Changes to a minibinder against PTS sugar transporter subunit IIA

The target was bacterial PTS sugar transporter subunit IIA.

Target sequence: MRLSEMLKEDNVLIGFKGTQKKDIINELIELADKSGRIRDKEEALRAVMAREEMMSTGLEHGIAIPHAKTDSVSEIVMALGISKQGIDFESVDGEPSKIFFLLLAPETAATANVKLLAQIARVTSSAEFRSRIVSADSPAEVIDIISNAE

Starting binder sequence: QDKQLLFALFEVAYNFAQEFKDDFDDGDIETIKRVFKIFNDPDITEEQAKAALKEIIEETENENLKKILKKFQEMYDNLDEFEKFLQ

Co-folded model of the target and the binder:
């Protein structure tokens, strides 16, 4: 399962308008819904916020992977947002988050969901990858970087 | 590297916990959060985290929560096998 095949240019955002966790998650859901595959965006937002409340998905080194299982989607839906300045996302290392992978999966895709989360975490663990993504100037460049790293 | 595997492992535990969500009170939820916090604490060694988890499992009265914590413990003790599953 390739990340670059699941992510379209229209689902990549460089620069957020908001600064609060809930606003960032909402922007990512709107970005993801450009594919038209989210039946209930309010429920998707609730589900991601509920998962986030259990334990932050802000990982080390500026990576965040807000996600949820929700029947608001019938297939896996992905979006990617980048904040060059960084956003407080309550990360495990206390540092601002800069690269945000949103992942929504139907309840029936729990195994695929976990495997994708692990793949995202693995690819984003590379300092070279993180630097290139943060420095990217277009959604197309972002997708190219992901394709070459996975 | 282990942090990425730990993130995936937490998600497996969370998915299993969701099967029993109506069974958990606020204390059970706090126990889950405490376990995840311990394993992410940079000042806690792996051996200290494993020992703390063993004690938490023994103290836990909710049987469904015990099952989840034991599953997490088993997977953590076998991270190489878990990593192969993710491939």
């Amino acid at each position: 399962m390739r990340l670059s095949e699941m992510l379209k240019e229209d689902n990549v955002l460089i620069g957020f308008k908001g600064t609060q966790k809930k606003d960032i998650i909402n922007e990512l859901i709107e970005l993801a819904d450009k594919s038209g595959r989210i039946r209930d965006k309010e429920e998707a937002l609730r589900a991601v916020m509920a998962r986030e409340e259990m334990m932050s998905t802000g990982l080390e080194h500026g990576i965040a992977i807000p996600h949820a299982k929700t029947d608001s989607v019938s297939e896996i839906v992905m979006a990617l947002g980048i904040s060059k300045q960084g956003i407080d996302f309550e990360s495990v290392d206390g540092e601002p988050s800069k690269i945000f992978f949103l992942l929504l999966a139907p309840e029936t895709a729990a195994t695929a969901n976990v495997k994708l989360l692990a793949q995202i975490a693995r690819v984003t663990s590379s300092a070279e990858f993180r630097s290139r993504i943060v420095s990217a100037d277009s959604p197309a460049e972002v997708i190219d970087i992901i394709s070459n790293a996975e | 590297q282990d942090k990425q595997l730990l993130f995936a492992l937490f998600e497996v535990a969370y998915n299993f916990a969701q099967e029993f969500k109506d069974d958990f009170d606020d204390g059970d939820i706090e126990t889950i959060k405490r376990v995840f916090k311990i394993f992410n604490d940079p000042d806690i060694t792996e051996e200290q985290a494993k020992a703390a988890l063993k004690e938490i499992i023994e103290e836990t009265e909710n049987e469904n929560l015990k099952k989840i914590l034991k599953k997490f413990q088993e997977m953590y003790d076998n991270l190489d096998e878990f990593e192969k599953f993710l491939q």

All structures and binding effects described here were computed, not measured in a laboratory.

Step 1. Note on E11T: predicted binding fell far below that of the starting design, which remained the current lead. On the binder's first helix, Glu11 had formed a salt bridge with target Arg51, hydrogen-bonded to His67 and rested against Val114 and Leu117. The Thr11 variant could not be placed reliably on the target. Threonine is shorter and uncharged, so this starting sequence probably depended on the glutamate's reach or charge.

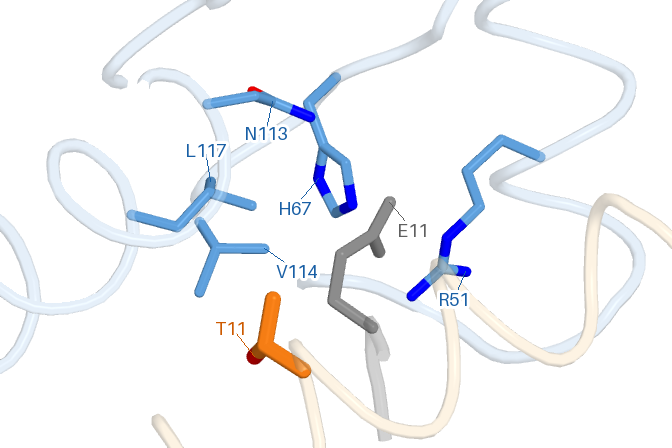
E11T is shown with the old side chain in gray, the new one in orange, and target residues including Arg51, His67 and Leu117 in blue. These views use one predicted model apiece and draw its polar contacts as dashes; the description keeps to bonds found in a majority of the models.

Step 2. With A8L+N15D+F85W in place, the binder was predicted to outbind the starting design and became the current lead. Leu8 reached target Leu117 as well as Ala118, Asp15 replaced a hydrogen bond to target Lys69 with a salt bridge, and Trp85, on the fifth helix, kept target Thr111 while trading Lys115 for Val114. Binder Gln4 gained a hydrogen bond to the backbone of target Ala121 but left Ser125, and binder Phe7 and Leu86 lost target Leu117 and Lys115, respectively. Fuller coverage of the target's hydrophobic helix face may have helped, though this step isolated no single change.

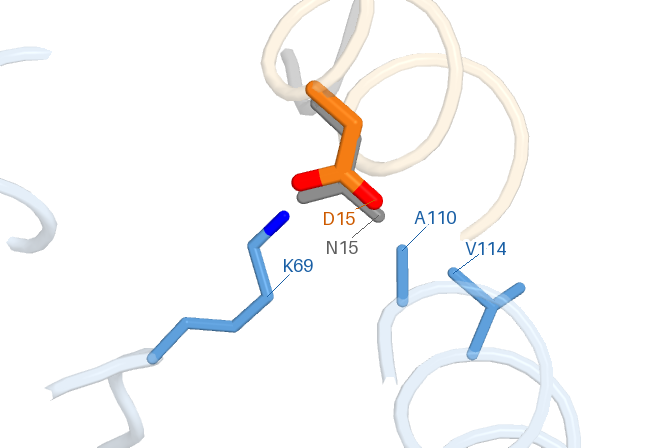
N15D is shown with target Lys69, Ala110 and Val114.

Step 3. According to the prediction, Q4Y+L8Y+K33L likely weakened binding greatly, and the current lead stood. Binder Gln4 had met target Ala121, Leu8 had covered target Leu117 and Ala118, and Lys33, on the second helix, had lain against target Met54. No dependable bound arrangement emerged. Two bulky tyrosines one turn apart may have crowded the target helix, but their effects could not be separated from that of K33L.

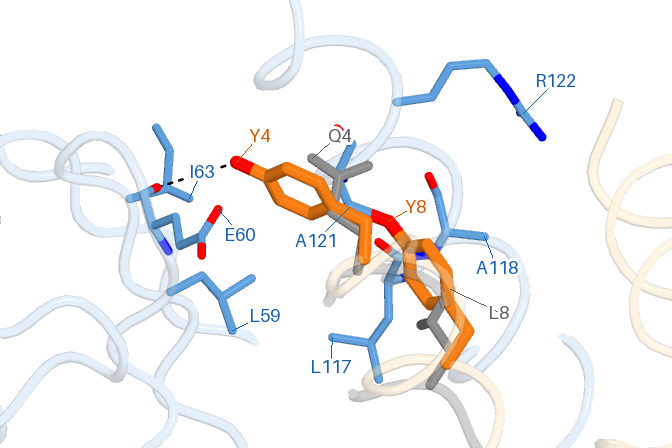
L8Y and Q4Y are shown with target residues including Leu117, Ala118 and Ala121.

Step 4. When it came to Y14L+D15P+I29L, computed binding got much worse, and the changes were dropped. Binder Tyr14 had spanned target Arg51 and Met54, whereas Leu14 reached only Arg51. Pro15 lost target Lys69 altogether, and Leu29 grazed target Met54 as isoleucine had. Binder Ile32 also left Met54, while binder Phe36 picked up target Val92. Losing the broad aromatic ring and putting a proline into the main binding helix were both plausible causes.

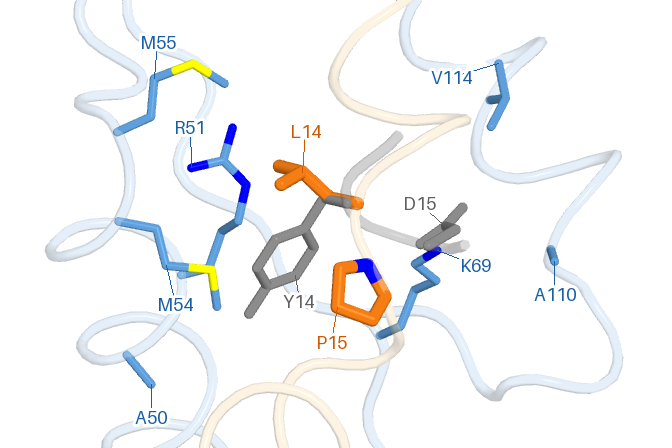
Y14L and D15P are shown with target residues including Arg51, Met54 and Lys69.

Step 5. Note on F10M+E11I+V12F: expected binding dropped steeply, so the current lead was kept. In that design, binder Phe10 lay against target Arg51, Met54 and Met55, Glu11 bonded to target Arg51 and His67, and Val12 met target Val114. The variant's position was too uncertain to read contacts from. Isoleucine offered those polar partners neither charge nor a side-chain hydrogen bond, though removing one ring and adding another could also have spoiled the fit.

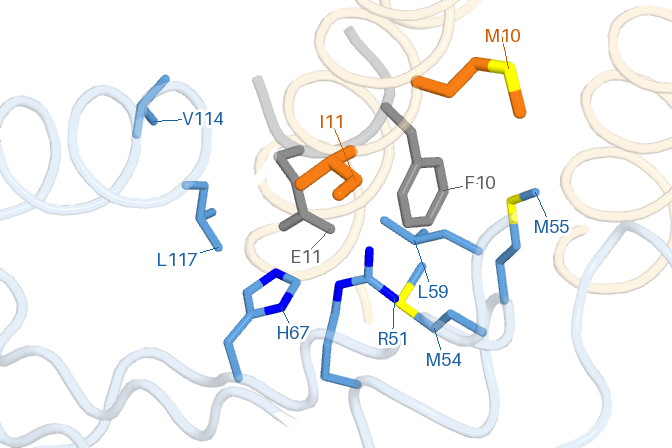
E11I and F10M are shown with target residues including Arg51, Met55 and His67.

Step 6. With F10I+E11Q+K33M in place, the binder was predicted to fall far short of the current lead and was set aside. Ile10 retained only target Met55, and Met33 lost target Met54. Gln11 gave up the salt bridge and target His67, instead hydrogen-bonding to Arg51 and the Ser56 backbone and touching Thr57. The whole binder shifted: its Phe7 moved from target Leu59 and His67 to Glu60 and Val92, and its Gln4 switched backbone partners from target Ala121 to Glu60. The new contacts apparently did not make up for the old.

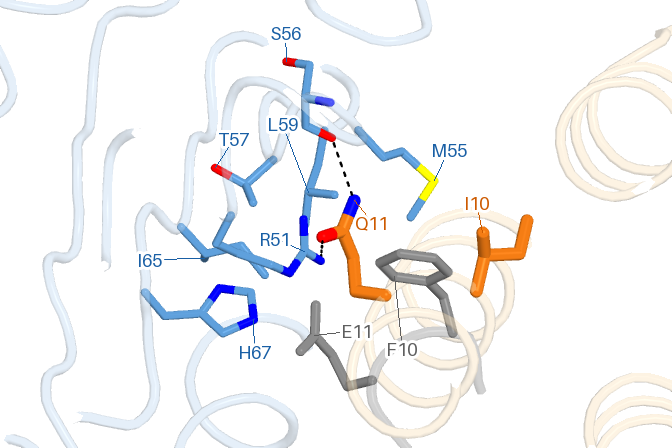
E11Q and F10I are shown with target residues including Arg51, Met55, Ser56 and Thr57.

Step 7. By the computed result, K3E+F7H+L86K likely diminished binding severely, and none of it was kept. Binder Lys3 had touched target Glu60, Phe7 had sat among target Thr57, Leu59 and His67, and Leu86 had covered target Ala118. No trustworthy complex was obtained. Each change carried a possible cost: like charges beside Glu60, a smaller and more polar ring beside Leu59, and a charge against Ala118.

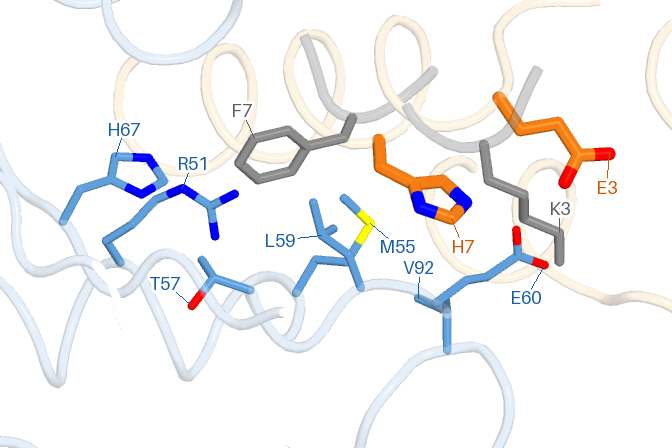
F7H and K3E are laid onto the earlier design's pose, with target residues including Thr57, Leu59, Glu60 and His67.

Step 8. As for F7L, predicted binding got far worse, leaving the current lead in place. Binder Leu7 still touched target Leu59 and reached Met55, but it lost Thr57 and His67. Because this change came alone, it suggested that hydrophobicity was not enough here and that the site suited the size and flat face of phenylalanine.

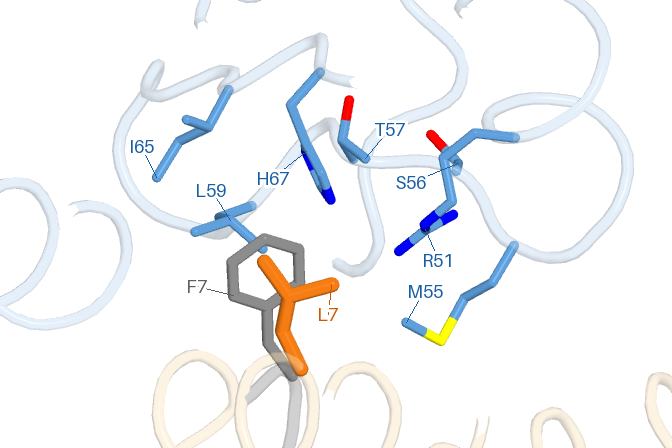
F7L is shown with target residues including Met55, Thr57, Leu59 and His67.

Step 9. Note on I29D: modelled binding stayed about level with the current lead, and Ile29 was retained. Both side chains only brushed target Met54 from the binder's second helix. Tolerance of a swap from hydrophobic to charged suggested that this position lay at the rim of the interface and contributed little.

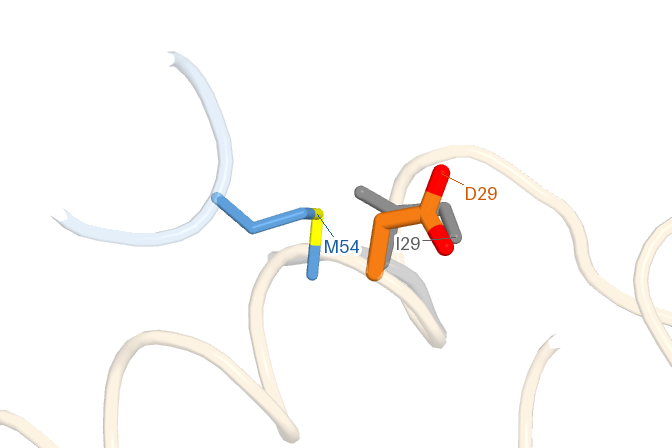
I29D is shown with target Met54.

Step 10. With K3R+F7W+L86K in place, the binder was predicted to underperform the current lead by a wide margin and was discarded. It found no well-defined position on the target. Arg3 preserved the positive charge that had lain beside target Glu60, making the other changes likelier causes. Tryptophan may have been too large for the site at target Thr57, Leu59 and His67, or lysine a poor partner for target Ala118.

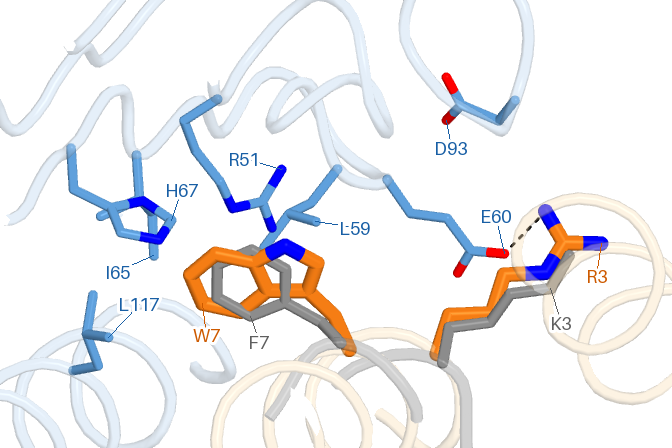
F7W and K3R are shown with target residues including Leu59, Glu60, Ile65 and His67.

Step 11. The prediction indicated that Q4M+F7Q+W85Q likely cut binding sharply, and the current lead stood. The variant's contacts could not be assigned with confidence. Methionine lacked the amide of binder Gln4, which had bonded to the backbone of target Ala121. The two glutamines removed aromatic surfaces from around target Leu59 and from Thr111 and Val114. Any of these losses could have contributed.

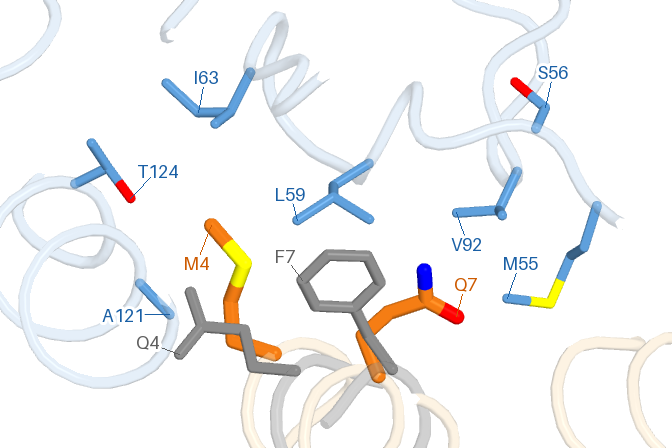
F7Q and Q4M are shown with target residues including Met55, Leu59 and Ala121.

Step 12. When it came to D15N, computed binding stayed roughly where it was, and Asp15 was kept. The restored asparagine still lay against target Lys69, without the salt bridge. That charge pair therefore seemed to add little, and the gain in step 2 more probably came from A8L, F85W or both.

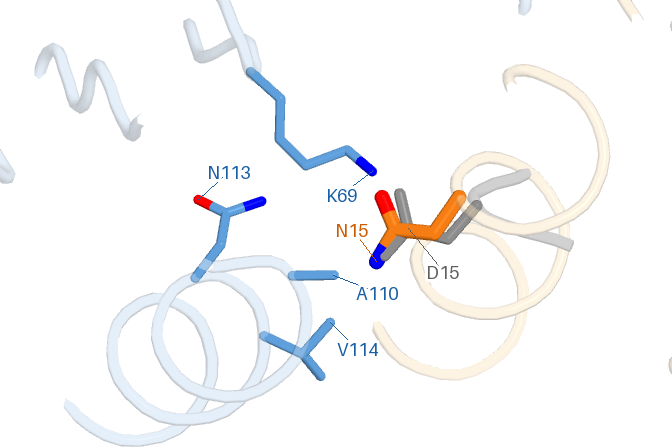
D15N is shown with target Lys69, Ala110, Asn113 and Val114.

Step 13. Note on D15Y: predicted binding went down, and the change was not adopted. Binder Tyr15 kept contact with target Lys69 but lost the salt bridge, and binder Gln18 also came against that lysine. Since asparagine had lost the same bridge without clear cost, the bulk of tyrosine was the likelier problem.

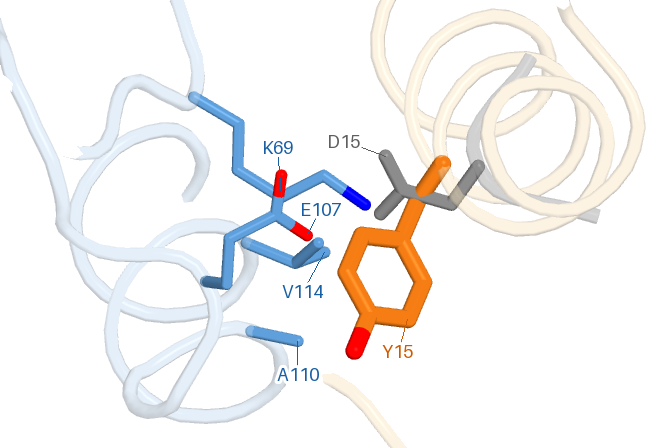
D15Y is shown with target Lys69, Glu107, Ala110 and Val114.

Step 14. With F24L in place, the binder was predicted to outbind the current lead and replaced it. Position 24 sat in a binder loop, where neither phenylalanine nor leucine made lasting contact with the target. The contacts did not explain the gain, although an effect on the binder's own fold was possible.

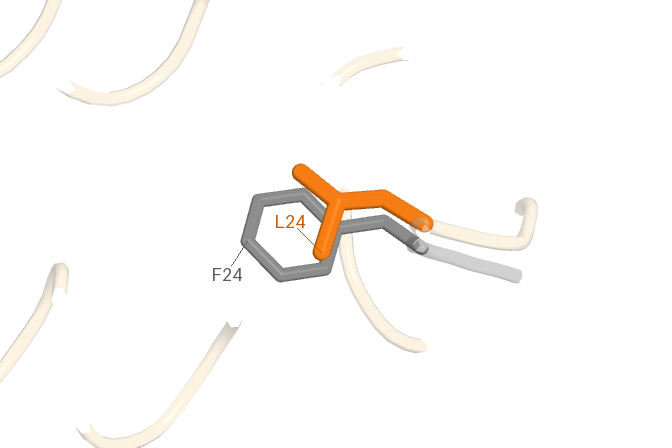
F24L is shown with no target residue close enough to be drawn.

Step 15. From what the prediction said, K3P+E11T+A13V likely enhanced binding, and this variant became the current lead. Pro3 stayed against target Glu60, while Val13, like alanine before it, had no stable target partner. Thr11 kept a hydrogen bond to target His67 but gave up the Arg51 salt bridge and Leu117. Binder Phe36 gained target Met54, while binder Asp15 lost its salt bridge to target Lys69, Lys33 left target Glu53, and Trp85 left target Val114. These mostly lost contacts did not account for the improvement. E11T alone had been very damaging in step 1, so its effect appeared to depend on the accompanying or earlier changes, and it could not itself be credited.

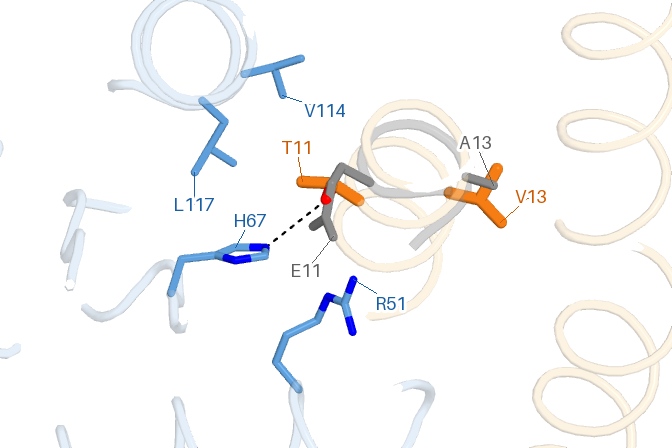
E11T and A13V are shown with target Arg51, His67, Val114 and Leu117.

Step 16. As for L8Q, expected binding got worse than in the current lead, and Leu8 stayed. Binder Gln8 still contacted target Leu117 and Ala118 and added a hydrogen bond to the Leu117 backbone. That bond probably did not repay the cost of placing a polar amide against a hydrophobic patch.

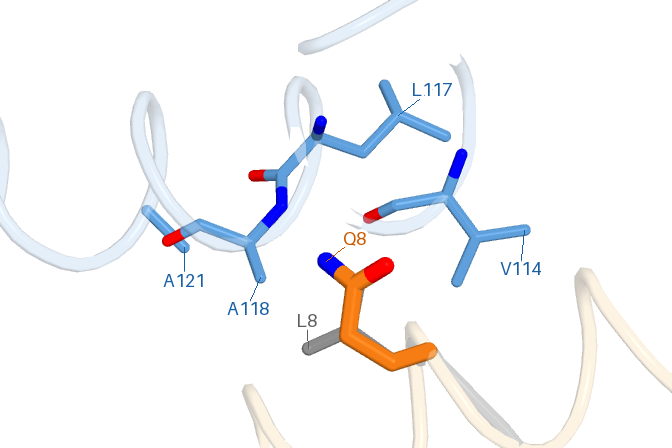
L8Q is shown with target Val114, Leu117, Ala118 and Ala121.

The best design came from step 15 and carried K3P+A8L+E11T+A13V+N15D+F24L+F85W. It was predicted to bind far better than the starting design, with a confidently modelled interface.

Final binder sequence: QDPQLLFLLFTVVYDFAQEFKDDLDDGDIETIKRVFKIFNDPDITEEQAKAALKEIIEETENENLKKILKKFQEMYDNLDEFEKWLQ

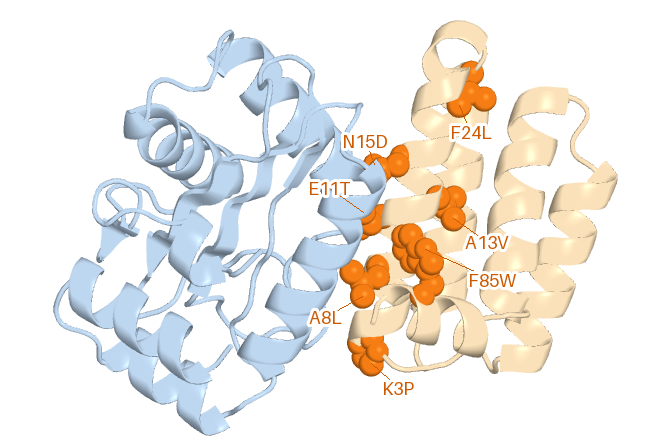
The whole final complex is shown with the target in pale blue, the binder in pale orange and the side chains that differ from the start as orange spheres.

The predictions favored an interface carried by the binder's first helix. The clearest preferences were phenylalanine at position 7, against target Thr57, Leu59, Ile65 and His67, and a hydrophobic residue such as leucine at position 8, against target Leu117 and Ala118. Position 11 hydrogen-bonded to target His67 in every lead, through glutamate or, in the final sequence only, threonine. Position 15 suited a small polar residue, aspartate or asparagine, beside target Lys69.

Around this core, the favored design kept binder Gln4 on the backbone of target Ala121 and covered target Met54 and Met55 with Phe10, Tyr14, Ile32, Lys33 and Phe36. Binder Trp85 met target Thr111 and Lys115, with a backbone hydrogen bond to the latter, and Leu86 met target Ala118. None of these mostly aromatic or aliphatic supports was tested alone. Binder position 29 tolerated a charge, and leucine was preferred to phenylalanine at position 24, away from the interface.

The predictions disfavored leucine at binder position 7, glutamine at 8 and tyrosine at 15. On weaker evidence from combined changes, they also argued against other replacements of Phe7, loss of the rings at 10 and 14, tyrosines at 4 and 8, isoleucine or glutamine at 11, proline at 15 and lysine at 86. Overall, they favored well-fitted aromatic and hydrophobic packing over added salt bridges or hydrogen bonds.